Side-chain recognition between a minibinder and an SCO family protein

The surface covered by the binder, on an SCO family protein from Pseudomonadota, was a patchwork of loops and helix faces, with hydrophobic side chains set among serines, threonines and charged groups. The binder was a chain of 64 residues with three helices. All structures were modeled, and every effect on binding described here is a prediction drawn from them, not a measurement.

Target sequence: MCAGLFAVATASAVSRSTVSYEAPAVTLVRADGKSVSLPQELDDGRPVLLNFIFTTCSSICPLTSRTLEEFQRQLGAEAAKVHLMSISIDPEQDTPARLTEYAHRFHAGPQWQYYTGTTAASITAQKAFDVYRGEKMSHTAVTLLRAAPGKPWLRIEGFVTPDELVDDYRNLLAAP

Starting binder sequence: EDDDDFIDALFRFILKMRKGTLTEEDLREFLRELKKFRKKDPEDYERFIRQLRKDYERALRRRR

In silico complex, binder last:
């Protein structure tokens, strides 16, 4: 009866860790149709917020995207200073056109870009950031923050609220 | 937009729970939307429950 509510309450306890990742040399396809280098997209000089999504998920993925929508709104003018990157884990279904529709659903600003590509490129990216789980239905909520190229990543596992994410972002940028 | 009804309810529920402002009416609204979601998409419902269970188990491990 209340097992789902209890699980939600306990799952709201997020975990945070600092991890070093190396971006794999893969080519992805941006929602505008352009083929791009993942390392180059990550290393454009801005702080990065990275997550992984698939558009046919009707529950958990939209929840994390709703969080990023609100994060974007809370940052206001500062939102242009962070590169939000959402990479599809289901590129066979997630065409550039579907990603464009998904971006519109969450009112993504120009700093929030969506990426698809080949299945192999997607899996390589997922493994490099330790989010690969073998199938899309086993996907879990992971939000990754990096202050600048060459810096370690803050890995947030679980559902983080927009207020918490803004705090995490600003604390990350203020660190010496 | 109608596909977002459960997500909006869940988002509001979690935020209010974290703030300590969750009411009985909020709980009833969430349970109604959860029931609709289960009927509309039983496979995604089971995935949602599995995700919550895994998150709960992780939280328990960290409290040790």
């Amino acid at each position: 009866m209340c097992a789902g509510l209890f699980a939600v309450a306990t799952a709201s306890a997020v975990s945070r860790s600092t991890v070093s990742y190396e971006a794999p040399a893969v080519t992805l396809v941006r929602a505008d149709g352009k083929s791009v280098s993942l390392p180059q997209e990550l290393d454009d000089g801005r702080p990065v917020l990275l997550n992984f999504i698939f558009t046919t998920c009707s529950s958990i993925c939209p929840l994390t995207s709703r969080t990023l929508e609100e994060f974007q709104r809370q940052l206001g003018a500062e939102a242009a200073k962070v590169h939000l990157m959402s990479i599809s884990i289901d590129p066979e279904q997630d065409t550039p056109a579907r990603l464009t529709e998904y971006a519109h659903r969450f009112h993504a600003g120009p700093q929030w870009q969506y990426y698809t590509g080949t299945t192999a490129a997607s899996i390589t990216a997922q493994k490099a950031f330790d989010v690969y789980r073998g199938e899309k239905m086993s996907h879990t909520a992971v939000t990754l923050l990096r202050a600048a190229p060459g810096k370690p990543w803050l890995r947030i596992e679980g559902f983080v609220t927009p207020d918490e994410l803004v705090d995490d972002y600003r604390n990350l940028l203020a660190a010496p | 937009e109608d596909d977002d009804d459960f997500i909006d309810a869940l988002f509001r529920f979690i935020l209010k729970m974290r703030k300590g402002t969750l009411t009985e009416e909020d709980l009833r609204e969430f349970l109604r939307e959860l029931k609709k979601f289960r009927k509309k998409d039983p496979e995604d419902y089971e995935r949602f429950i599995r995700q919550l269970r895994k998150d709960y188990e992780r939280a328990l491990r960290r409290r040790r």

At the outset, the binder's first helix lay across target P62, L63 and F159, while its third ran past target S58, M137 and T140. Each design was made from the reference, the best binder up to that point, and compared with it.

The first design modeled was R47A/F48H, and it appeared to impair binding. Binder R47 had rested against target F54 and M137 and hydrogen-bonded to the H139 backbone, while binder F48 had grazed target V8, S59 and I60. The variant could not be placed reliably, so its contacts were unknown. Either the shortened side chain or the more polar ring might have been responsible, and neither was kept.

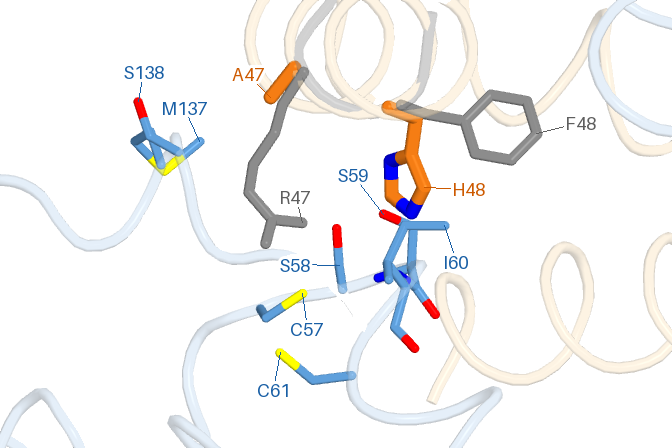
R47A/F48H laid onto the reference pose near target S59, I60 and M137, with old side chains gray, new ones orange and target residues blue. In every panel, a dashed line is a polar contact in that particular model; the text follows the consensus of the predictions, so the two can differ.

With L15M/R18K, the predicted affinity stayed about where it was. Methionine kept the leucine's contact with target T161 and reached P162. Lysine lost the arginine's hold on target S12 but preserved the salt bridge to E164 and the hydrogen bond to the F159 backbone. The S12 contacts thus seemed dispensable, and the reference was unchanged.

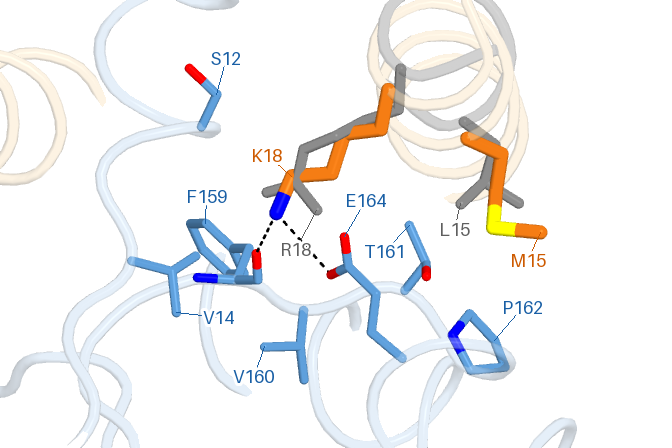
L15M/R18K beside target S12, F159, T161, P162 and E164.

The Q51T/R58A complex was predicted to be about as tight as the reference. Binder position 51 exchanged contact with target T140 for contact with I60, and alanine gave up the arginine's marginal touch on target E157. Little seemed to have been gained or lost, and the pair was set aside.

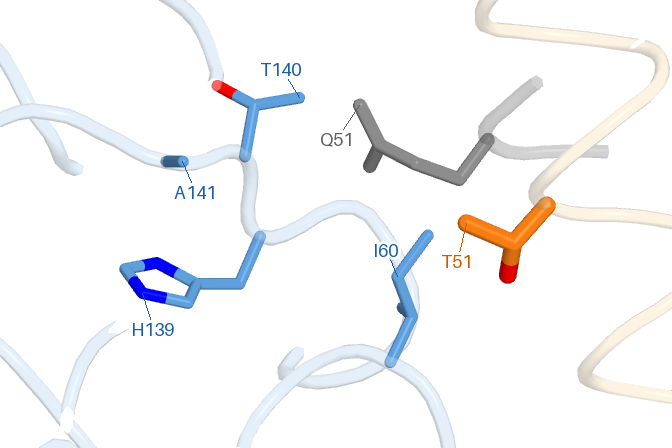
Q51T near target I60, H139, T140 and A141.

Modeling R47M/D55A suggested enhanced binding. Methionine gave up the arginine's hydrogen bond but lay against target F54, C57, I60, M137 and H139. A flexible, uncharged chain plausibly suited this largely nonpolar pocket. Binder position 55 only brushed the target before and after, although removing its charge could also have helped. This design became the reference.

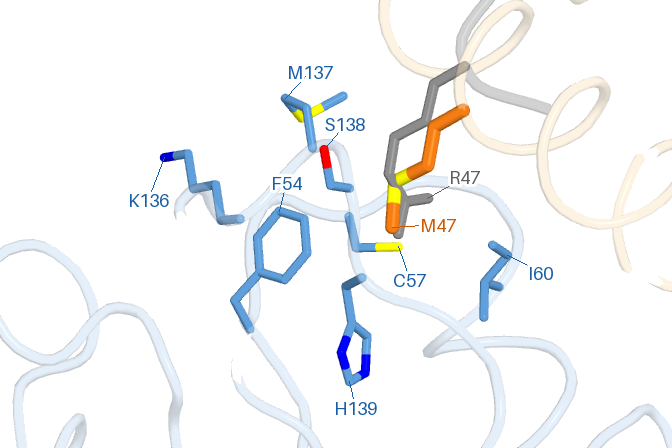
R47M among target F54, C57, I60, M137 and H139.

F37L/M47E left the computed affinity essentially level. Leucine still met target S59 but no longer S58. Glutamate touched target I60 and S138, abandoning the rest of the methionine's pocket, and binder D44 shifted its hydrogen bonding from target S58 to S59. Such rearrangement may have offset the losses; in any case, position 47 did not strictly require a hydrophobic residue. The reference stood.

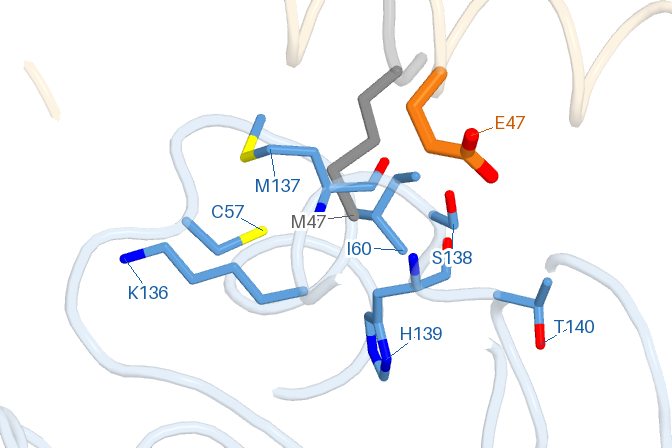
M47E near target C57, I60, M137 and S138.

The complex with L27I/E43T/M47F was expected to be less tight than the reference. Phenylalanine reached target F54, C57 and M137 but missed I60 and H139, and binder D44 lost its hydrogen bond to the target S58 backbone. A rigid ring may have fitted the pocket poorly. The other substitutions made or broke only faint contacts, but their share could not be separated. All were dropped.

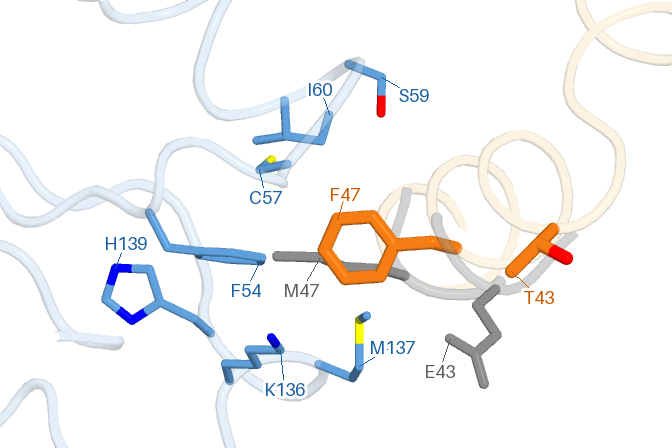
E43T/M47F beside target F54, C57, I60, M137 and H139.

In the model, I7V/Q51E appeared to strengthen binding. Valine stayed against target P62 and traded S59 for L63. Glutamate retained the glutamine's contacts in the reference, with target I60, T140 and F159, and added A141, including a hydrogen bond to its backbone. A carboxylate is a good acceptor for a backbone NH, which offered a likely explanation, though binder D44 also gained hydrogen bonds to target S59. Both substitutions were carried forward.

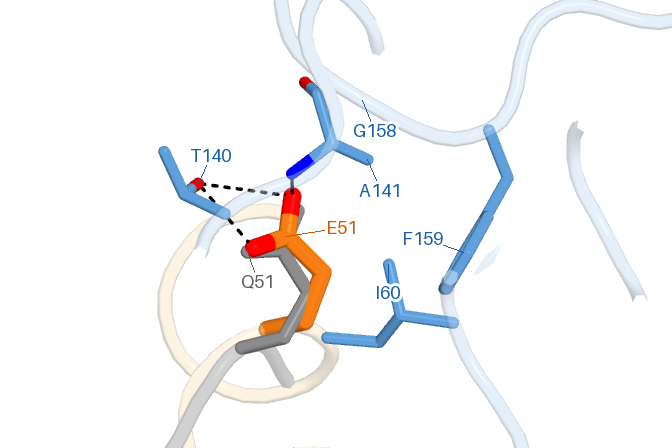
Q51E among target I60, T140, A141 and F159.

With R18H/F37M/R58Y, the predicted affinity hardly moved. Histidine replaced the salt bridge to target E164 with hydrogen bonds to E164 and the F159 backbone. Tyrosine covered target A13, V14, S15 and E157, as binder R58 had come to do, while methionine loosened the contact of position 37 with target S58 and S59. Similar coverage by different chemistry probably explained the tie, and the reference was retained.

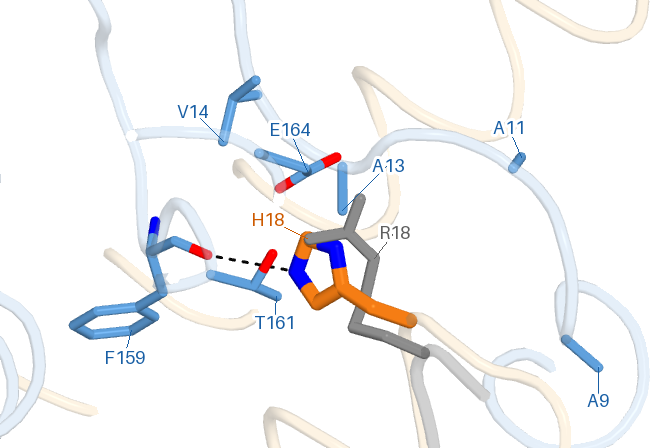
R18H near target A13, F159, T161 and E164.

The D8E/F37L variant was predicted to form a tighter complex than the reference. Glutamate preserved the aspartate's salt bridge to target R66, and leucine only skimmed target S58 and S59, which phenylalanine had pressed against. Binder V7, L10 and F48 lost contact with target L63. These contacts did not explain the improvement, but the design became the reference.

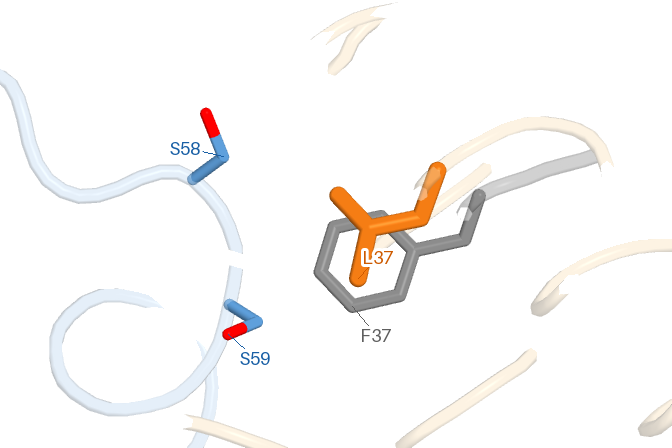
F37L beside target S58 and S59.

When R18V/A59V was modeled, binding appeared largely unaffected. Valine at binder position 18 kept the contact with target T161 without the salt bridge to E164. Valine at position 59 settled against target V8 and A13, where alanine had only brushed A9. Either the salt bridge was worth little or the added packing compensated for it. The pair was not adopted.

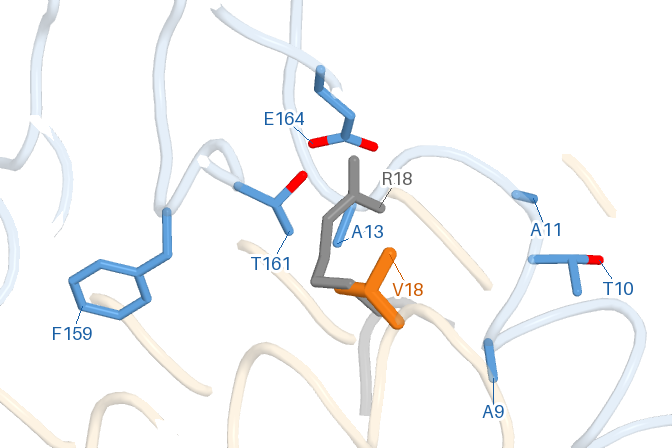
R18V near target A13, F159, T161 and E164.

With I14Y/M17Q, the computed affinity again held steady. Tyrosine extended the isoleucine's contact with target F159 to A11 and L63, and glutamine hydrogen-bonded to target S12, where methionine had lacked a stable partner. The extra contacts brought no evident benefit, perhaps because polar groups must shed water to make them. The reference remained.

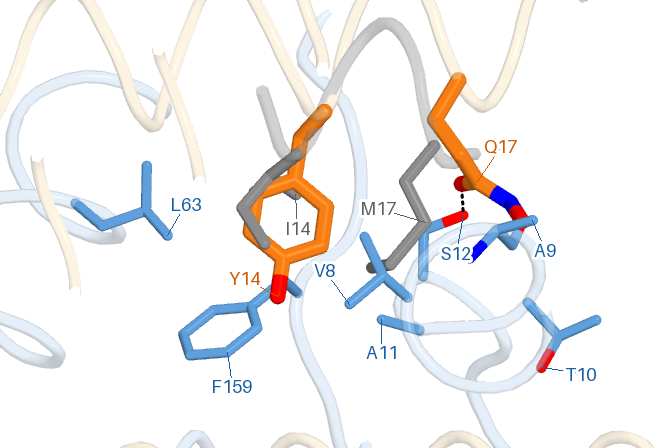
I14Y/M17Q near target A11, S12, L63 and F159.

The M47V/F48L complex was predicted to match the reference. Valine kept target I60 and M137 but fell short of F54 and H139; leucine kept target S59 but lost F159. Smaller nonpolar residues therefore seemed adequate here, and contact with I60 was a feature valine shared with the tolerated glutamate. With no gain, M47 and F48 stayed.

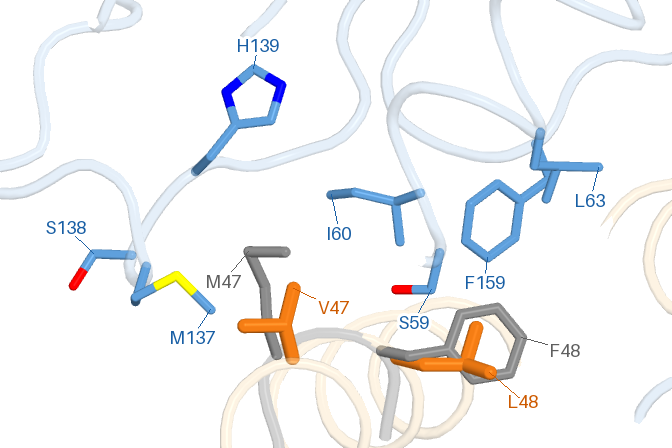
M47V/F48L among target S59, I60, M137, H139 and F159.

The model of L15Q/R18V/R62N pointed to enhanced binding. Glutamine lay against target T161 and added P162, while valine again gave up the E164 salt bridge. Asparagine hydrogen-bonded to the backbone of target S12 and V14, where arginine had only grazed V14. Nearby, binder G20 formed a backbone hydrogen bond with target A9, and binder L22 met target F6. A short amide suits exposed backbone, and R18V had brought no gain in its earlier pairing, so N62 was a plausible, though unisolated, contributor. This design became the reference.

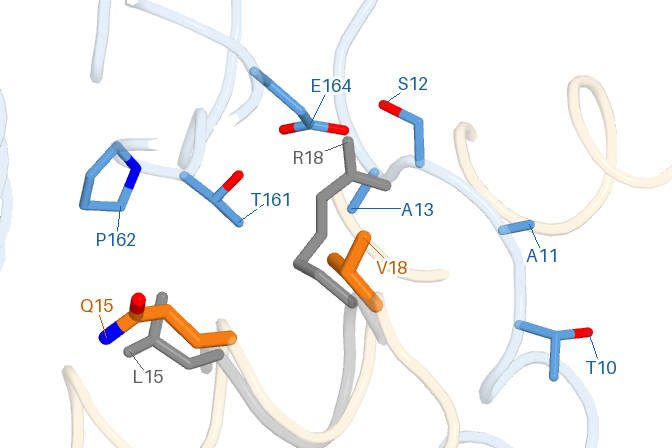
L15Q/R18V near target S12, T161, P162 and E164.

With D44S/A59V/N62A, the predicted affinity fell. Serine kept some hydrogen bonding to target S58 and S59 but lost the aspartate's bond to the S59 hydroxyl and its contact with M137. Alanine could not reproduce the asparagine's hydrogen bonds, valine touched target A13 but not V8, and the bond between binder G20 and target A9 vanished. Since A59V had been tolerated before, the polar losses were the likelier cause. The design was discarded.

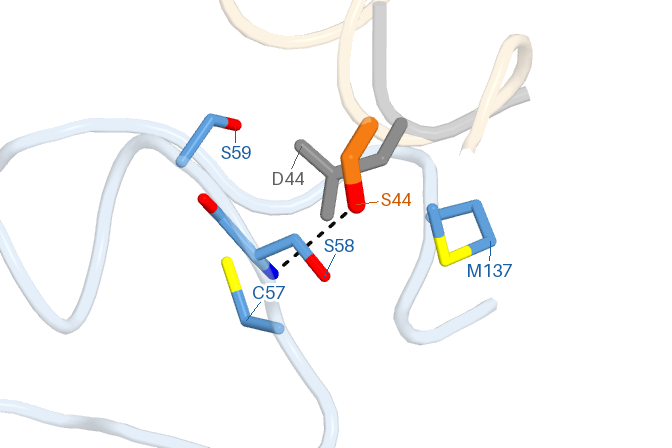
D44S beside target C57, S58, S59 and M137.

The D4P/E8W variant was expected to bind less tightly than the reference. Proline lost the salt bridge to target R105, and tryptophan leaned on target R66 without the glutamate's charge pairing. These arginines evidently favored acidic partners, although proline might also have disturbed the first helix. Neither substitution was kept.

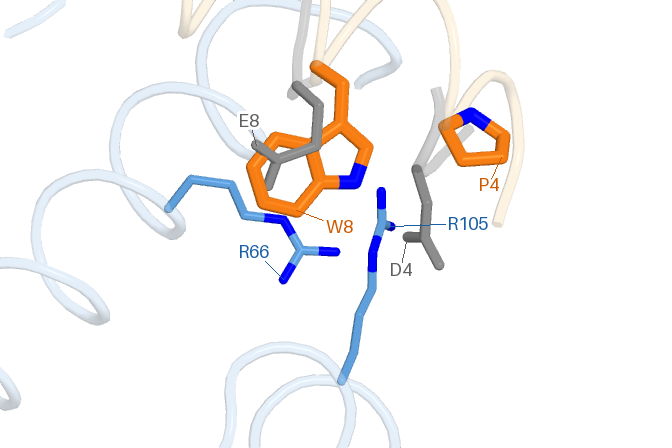
D4P/E8W facing target R66 and R105.

Modeled together, F48K/A59V appeared to impair binding severely. Binder F48 had rested against target S59 and F159, and binder A59 against target V8 and A13; for the variant, no dependable arrangement emerged. Valine had been accepted in another combination, so suspicion fell on burying a lysine's charge. That reading agreed with the tolerance of leucine and the setback involving histidine at position 48. The reference was kept.

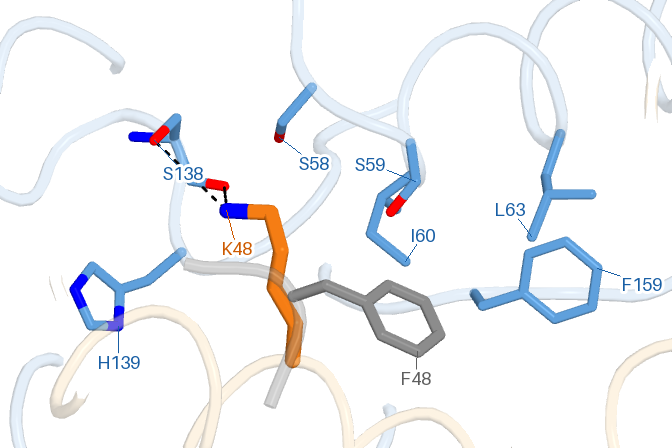
F48K near target S59, I60, L63 and F159.

The best design overall was the one that introduced L15Q/R18V/R62N, and it also carried I7V, D8E, F37L, R47M, Q51E and D55A. It was predicted to bind far better than the starting binder, with a confidently modeled interface.

Final binder sequence: EDDDDFVEALFRFIQKMVKGTLTEEDLREFLRELKKLRKKDPEDYEMFIRELRKAYERALRNRR

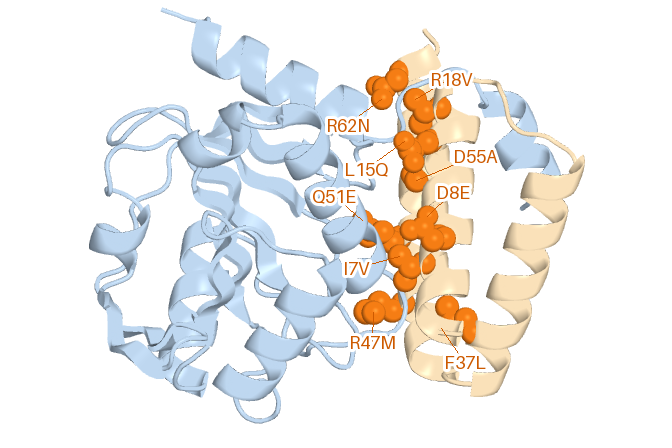
The final complex, with the target pale blue, the binder pale orange and side chains that differ from the start as orange spheres.

The predictions favored a nonpolar center with well-placed polar anchors. On the first helix, binder V7, L10, F11 and I14 covered target P62, L63 and F159, while acids at positions 4 and 8 paired with target R105 and R66. On the third, the models favored a nonpolar residue at 48 and a side chain at 47 that reached target I60 and M137, with methionine the one retained. They also favored short hydrogen-bonding groups: binder D44 at target S58 and S59, E51 at the target A141 backbone, and N62 at the backbone of target S12 and V14. Position 18 accepted varied chemistry and needed no salt bridge.

The substitutions to avoid, each judged only in combination, were lysine or histidine at binder position 48, alanine or phenylalanine at 47, removal of the acids at 4 and 8, and trimming of the anchors at 44 and 62. Added contacts alone did not assure a predicted gain.